An arginine projects from a helix of the UPF0235 protein SYN_00105 from Syntrophus, a positive charge amid leucines and a proline. Nearby, another helix ends in a glycine-containing loop. This is the surface that a 114-residue nanobody is designed against. All structures here are generated by a model, and the effects on binding are computed from them, not measured.

Target sequence: MFVIPIQERKNGVSFCVHVLPRSAKCALAGAQEGALRIKLTAPPVDGKANDECLEFLAGILGVKKGQMDIISGHTSRRKIVQIMNVPREPLENRLSTLLQDKLSGKDGRKDTASGRKA

Starting nanobody: QVQLVETGGGLVQPGGSLRLSCTASGFTFRYAAMTWYRQAPGKQRELVAVIEAVLDTINYTDSVRGRFTISRDNTKNMVYLQMNSLKPEDTAVYYCNVVLNTSWGQGTQVTVSS

Here is the predicted structure of the unmutated complex.
């Protein structure tokens, strides 16, 4: 299992993200080399990938997009993302769940409750 | 700002059903993991169900598995909790939330009594 280093900051946390642009859909792609890997649909031009990166992360982490900023790597696929007003431990627990749980659906898939057990 | 409005609670007899609804705003709903919690009088708030968007998974606490169904409608930014075979111990205020969010709505009261 790969570990994503979380840096504590004055009013929040930061961590490294590796963006895979021009994908068919936004998705998690695991963790590697200390970075959370995410697939984005946007091309890597005019900040579109950066905006989509923050929108995707805000959604999967349940925070406001305005709490988030890219503080390094604006033109790089490897970026440092900061999240204000989130403690380190809850974020680590959420990321662990996201990276581990893609291999099992404990109570089935979200759209299969009526027709199948899985 | 994240806003969560729960509706659909009420008084119901044991064995009955209720459908709770949650309207959510202030975040990108289509990627969000949405939750239902409940809090009975004198008890701590407890997780009831989680519906993931990105992971495409659903999880329930053991006491409701098989009786409750969580679902979502990404076009309406809504989450639902269908509650069947209700028992007196399901009596609580029910809250929806998004993971990591620490602010709560007013909740909706569910009372199961004969």

Numbering runs sequentially along each chain, with no antibody scheme applied. At the start, the binder's CDR1 lies along the target helix carrying E55, F56 and G59. CDR2 reaches from the target's F56 and I60 to its L98 and D101, with binder E52 forming a salt bridge to that arginine, R94. CDR3 meets target L61, G62, P90 and R94. Each candidate is made from the best design so far, the incumbent, and compared with it. All changes are to the binder.

The first candidate carries Y31V in CDR1, and predicted affinity is lower. The tyrosine lies across target C26, E55, F56 and G59, whereas with valine the model cannot place the binder reliably. A short, branched side chain probably cannot cover the surface that the ring does.

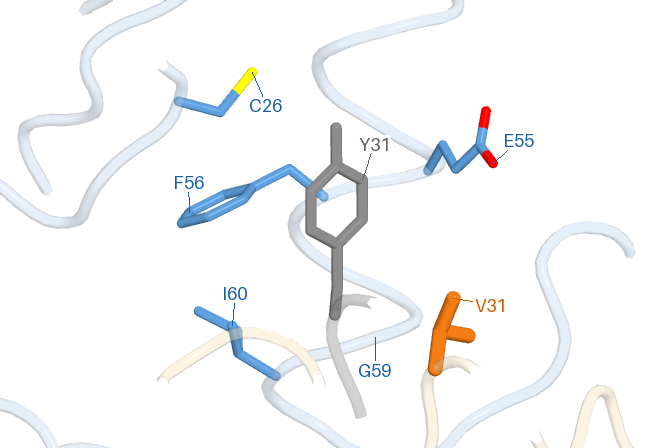
Y31V beside target C26, E55, F56, G59 and I60, with the old side chain in gray, the new one in orange and target residues in blue. Here and below, any dashes link polar atoms that lie close in one sampled model; the text counts only contacts that most of the models share.

Y31H with A32L, both in CDR1, is predicted to be deleterious. The alanine only grazes target G59, and the new complex is too uncertain to read contacts from. The smaller, more polar ring or the bulkier leucine could be responsible.

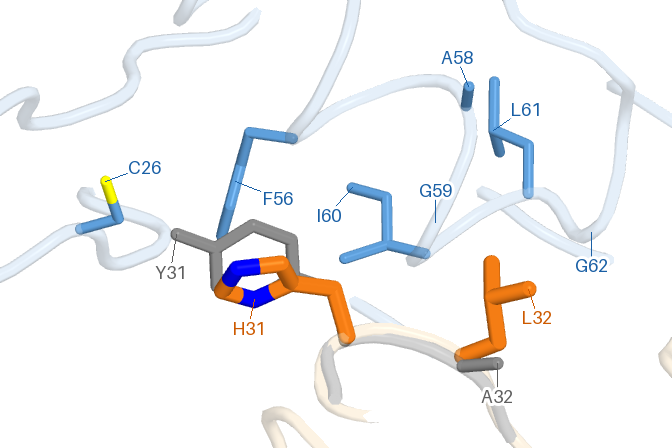
Y31H and A32L laid onto the incumbent's pose, near target C26, F56 and A58 through G62.

N59R, in CDR2, is predicted to be neutral. The asparagine hardly reaches the target, while arginine forms a salt bridge with target D101. However, binder I58 and Y60 lose their hydrogen bonds to target D107, and binder Q1 leaves target K64, which may cancel the gain. The starting design remains the incumbent.

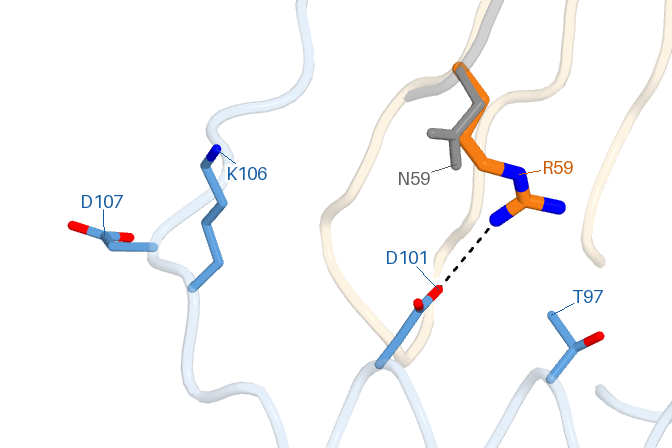
N59R with target T97, D101, K106 and D107.

Next come T28I in CDR1 and V98L in CDR3, and predicted affinity is higher. Each keeps its partner, target E55 and G62 respectively, but the binder settles differently. Its A33 and L100 gain backbone hydrogen bonds to target G59 and G62, and its V2 replaces Q1 against target K64. The salt bridge from binder R30 to target E55 goes, as does binder V54's contact with target L28. Closer backbone pairing may outweigh these losses, though neither change can be credited alone. Both are carried forward.

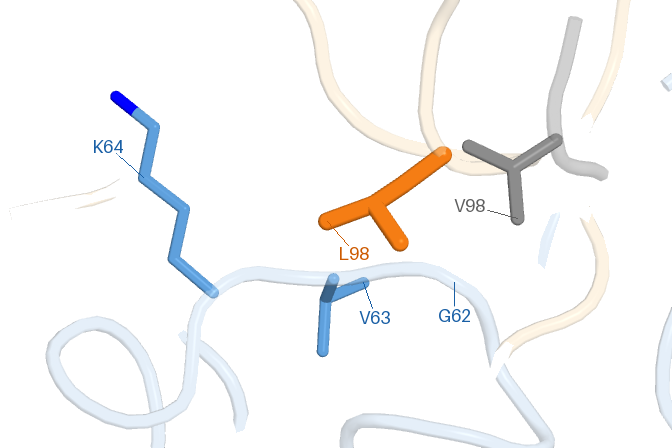
V98L next to target G62, V63 and K64.

I58E in CDR2, together with L98V, is predicted to be severely damaging. The isoleucine only brushes target D111, the leucine rests against target G62, and the candidate has no dependable placement. Shortening position 98 may undo the new fit, or glutamate may be unwelcome near an aspartate.

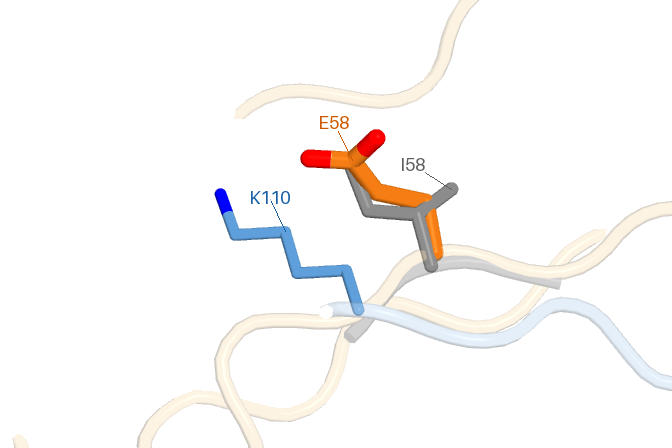
I58E laid onto the incumbent's pose, near target K110.

N59R returns alongside N101L in CDR3, and the pair is predicted to be advantageous. Binder position 59 goes from no stable contact to a salt bridge with target D101, although it also comes near the like-charged target R94. The new leucine keeps the asparagine's backbone hydrogen bond to target G62 and may better suit the hydrocarbon stem of target K64. As the binder adjusts, its Y31 gains a backbone hydrogen bond to target I60. N59R was neutral on an earlier background, which hints at a role for the leucine without proving it. This candidate becomes the incumbent.

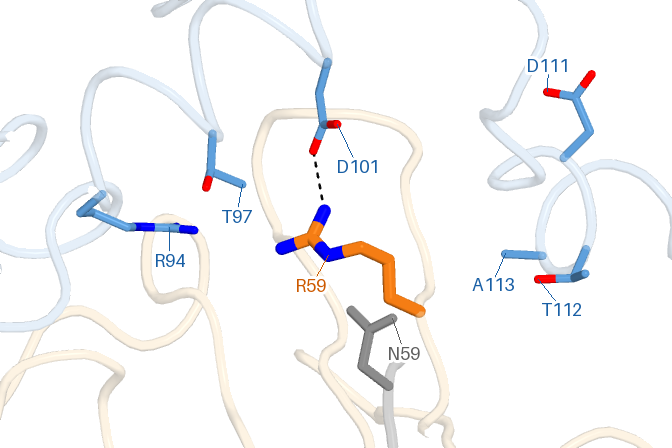
N59R with target R94, T97, D101, D111, T112 and A113.

With D56Y in CDR2 and L100Y in CDR3, predicted affinity is much lower. The aspartate touches target K110, while the leucine nestles among target L61, V63, P90, L91 and R94. The model finds no convincing arrangement for the candidate. Tyrosine may be too large and polar for that pocket, though D56Y could contribute.

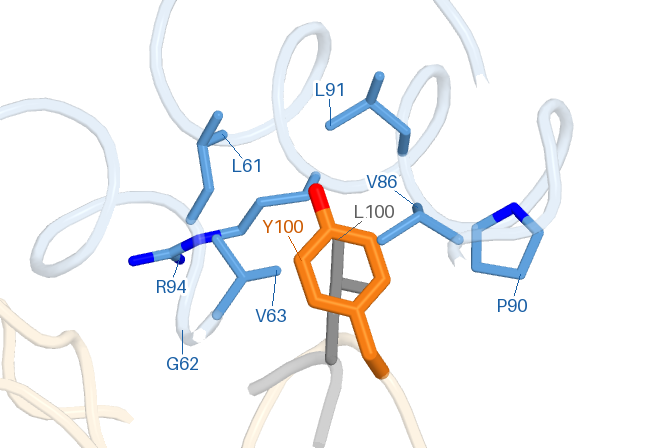
L100Y among target L61, G62, V63, V86, P90, L91 and R94.

The combination of Y31R and V99I, the latter in CDR3, is predicted to be strongly deleterious. Isoleucine leans on target R94 as valine does, but the binder moves, and its new arginine merely skims the helix, forming no salt bridge with target E52 or E55. Loss of the ring's broad contact is the likelier cause.

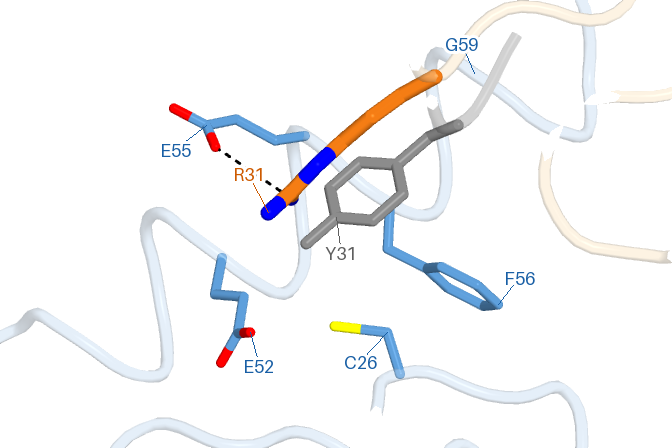
Y31R facing target C26, E52, E55, F56 and G59.

L55D in CDR2 and L101F are together predicted to be tolerated, with affinity about unchanged. Aspartate gives up the contact with target L98 and only approaches target K102 and K110, while binder V54 loses target I60. Phenylalanine preserves the backbone bond to target G62 and the contact with K64. Both positions may be permissive, or the effects may offset each other. Neither change is kept.

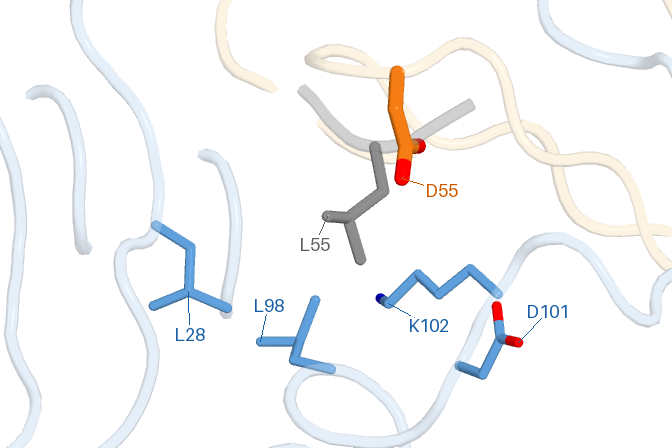
L55D near target L28, L98, D101 and K102.

Y31I on its own lowers predicted affinity. In a displaced binder, isoleucine touches target E55 and G59, but the contacts with C26 and F56 and the backbone bond to I60 are gone. Hydrophobicity alone seems insufficient here without the tyrosine's reach and flat shape.

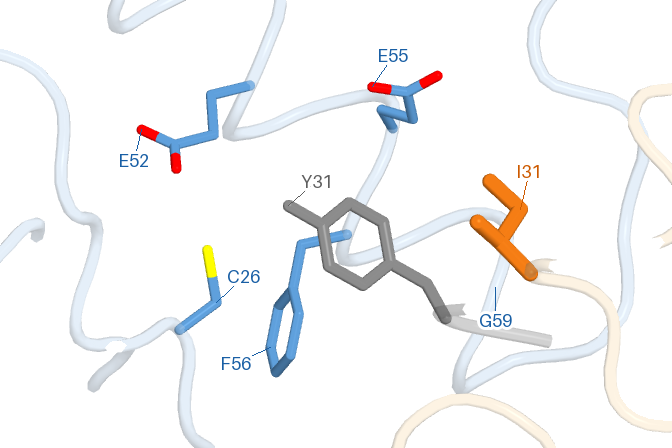
Y31I with target C26, E52, E55, F56 and G59.

R59K plus L100I is predicted to be highly damaging. The incumbent's arginine pairs with target D101 and its leucine fills the pocket by target L61, but the candidate cannot be positioned with confidence. Both changes look conservative, yet lysine offers fewer hydrogen-bonding options and isoleucine branches closer to the backbone. Either could disturb the fit.

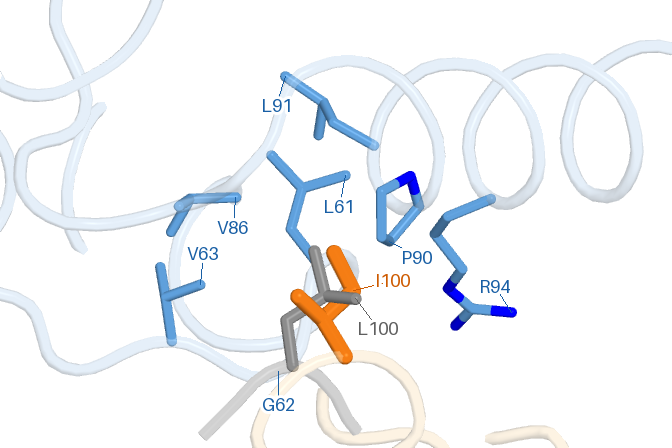
L100I among target L61, G62, V63, V86, P90, L91 and R94.

Predicted affinity is lower for Y31H paired with A33S in CDR1. Histidine retains target C26, F56 and the backbone bond to I60, but loses E55. Serine keeps the backbone bond to target G59 and adds a hydrogen bond to R94. The binder also repositions, bringing its A32 against target G59 and its L55 against target D101. These gains leave the result poorly explained, though the smaller ring may be part of it.

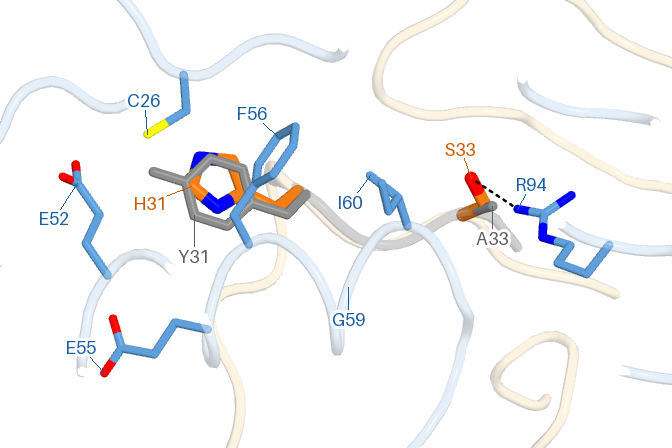
Y31H and A33S with target C26, E52, E55, F56, G59, I60 and R94.

Another candidate combines I58F with V99A, and predicted affinity is far lower. Where isoleucine scarcely meets target T112, phenylalanine lies along target D107 to R109 and makes backbone hydrogen bonds, and neighbouring binder residues join it on this tail. Alanine still touches target R94, with less side chain to offer. Meanwhile, binder Y31 loses its bond to target I60, and binder R59 its salt bridge to target D101. Contacts with a probably flexible tail seem a poor exchange for those on the folded core.

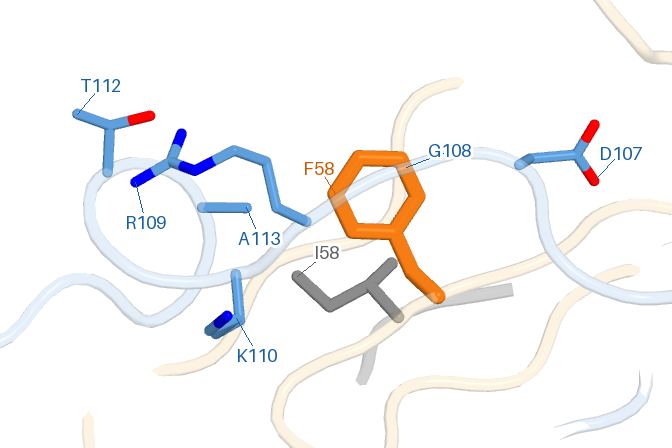
I58F beside target D107, G108, R109, K110, T112 and A113.

Y31S with L98H is predicted to be very deleterious. No trustworthy complex emerges to compare with the tyrosine's contacts on the target helix or the leucine's at target G62. Removing a ring at one position and adding polarity at the other may both cost.

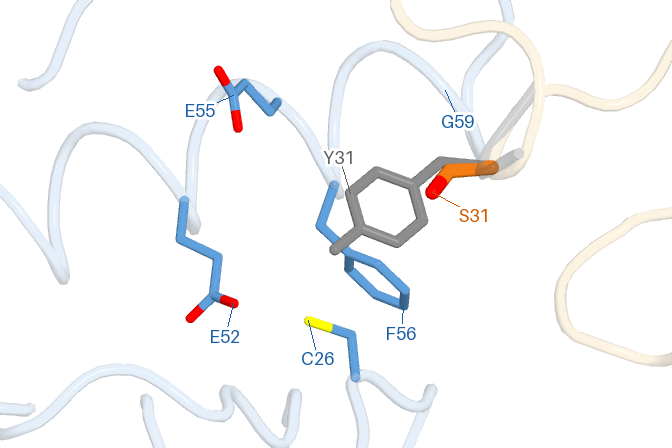
Y31S laid onto the incumbent's pose, near target C26, E52, E55, F56 and G59.

For Y31T and L101I, predicted affinity is again much lower, and the binder's placement is unresolved. Threonine, like valine, probably falls short of target C26 and F56. Isoleucine's branching could also hinder the backbone bond from position 101 to target G62, but the changes cannot be separated.

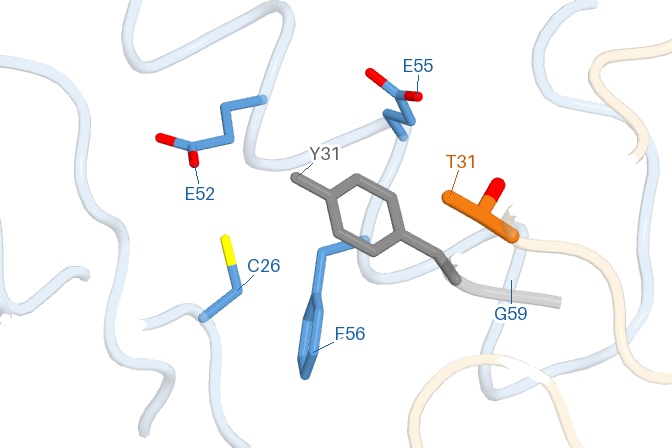
Y31T facing target C26, E52, E55, F56 and G59.

A32T alone is predicted to be strongly beneficial. Alanine's glancing touch on target G59 becomes a firm contact, and the binder reseats itself. Glycine has no side chain, so it leaves a shallow space on the helix that threonine plausibly fills. Leucine may have been too large here, although it was only tried with Y31H. This candidate is the new incumbent.

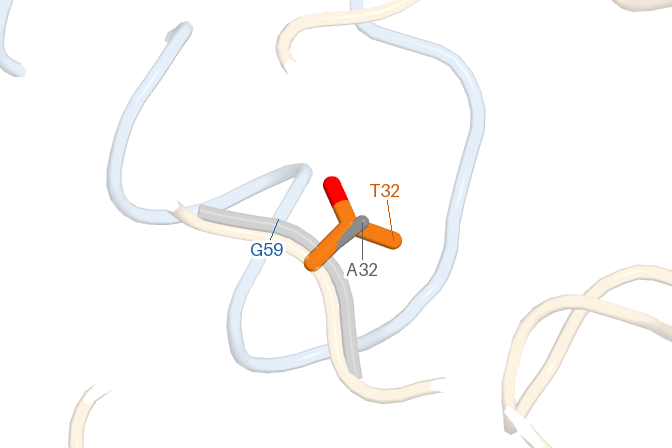
A32T against target G59.

T32A together with L98V gives far lower predicted affinity. The shorter side chains hardly reach target G59 and G62. The binder moves, and although its Y31 now meets target G59, its A33 and L100 lose their backbone bonds and its L101 leaves target K64. Reversing A32T could account for a large drop by itself, so the valine's share is unclear.

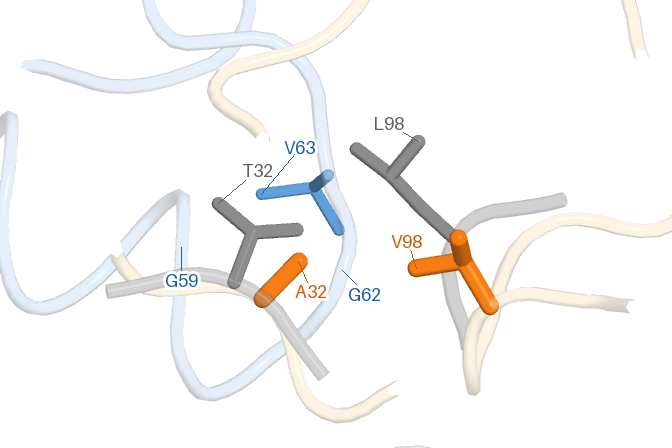
L98V and T32A with target G59, G62 and V63.

Y31E and R59S together are predicted to be severely damaging. In an altered pose, glutamate only brushes target G59 and I60, and serine has no lasting partner. Target D101 loses both its salt bridge and its contact with binder T57. An acid probably also sits badly near target E55, so both changes are suspect.

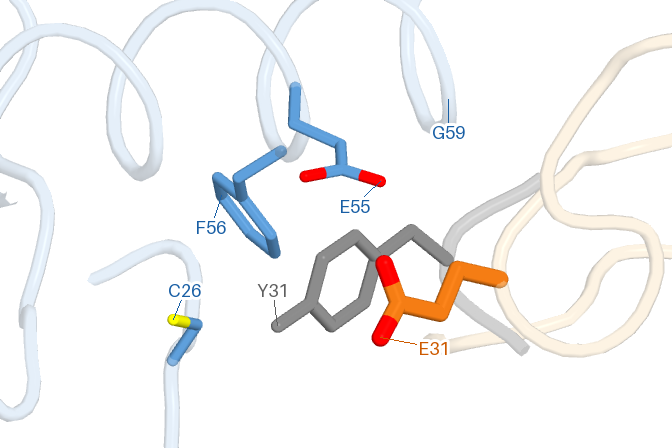
Y31E facing target C26, E55, F56 and G59.

The best design overall is the A32T candidate, which carries T28I, A32T, N59R, V98L and N101L. Its interface is modelled with confidence, and its predicted affinity is far higher than that of the start.

Final nanobody: QVQLVETGGGLVQPGGSLRLSCTASGFIFRYTAMTWYRQAPGKQRELVAVIEAVLDTIRYTDSVRGRFTISRDNTKNMVYLQMNSLKPEDTAVYYCNLVLLTSWGQGTQVTVSS

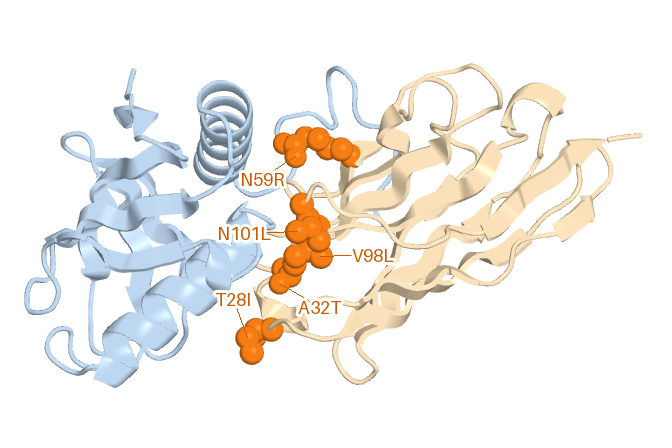
The final complex, with the target in pale blue, the binder in pale orange and side chains that differ from the start as orange spheres.

The predictions favor a binder that fits closely around the target's G59 to G62, making backbone hydrogen bonds through its own positions 31, 33, 100 and 101. Position 31 is best served by tyrosine spanning target C26, E55 and F56, since every candidate replacing it has lower predicted affinity. Position 32 favors threonine over alanine against target G59, the only gain traced to a single change.

The remaining preferences rest on paired changes and are less certain. They are leucine at binder position 100 for the pocket by target L61, V63, P90 and L91, leucine at 98 against target G62, a hydrophobic residue such as leucine or phenylalanine at 101 beside target K64, and isoleucine at 28 by target E55. Binder E52 and V99, next to target R94, and R59, paired with target D101, complete the modelled interface. The predictions argue against small, branched or charged replacements for the binder's Y31, against reshaping its L100, and against trading contacts on the folded core for the target's tail.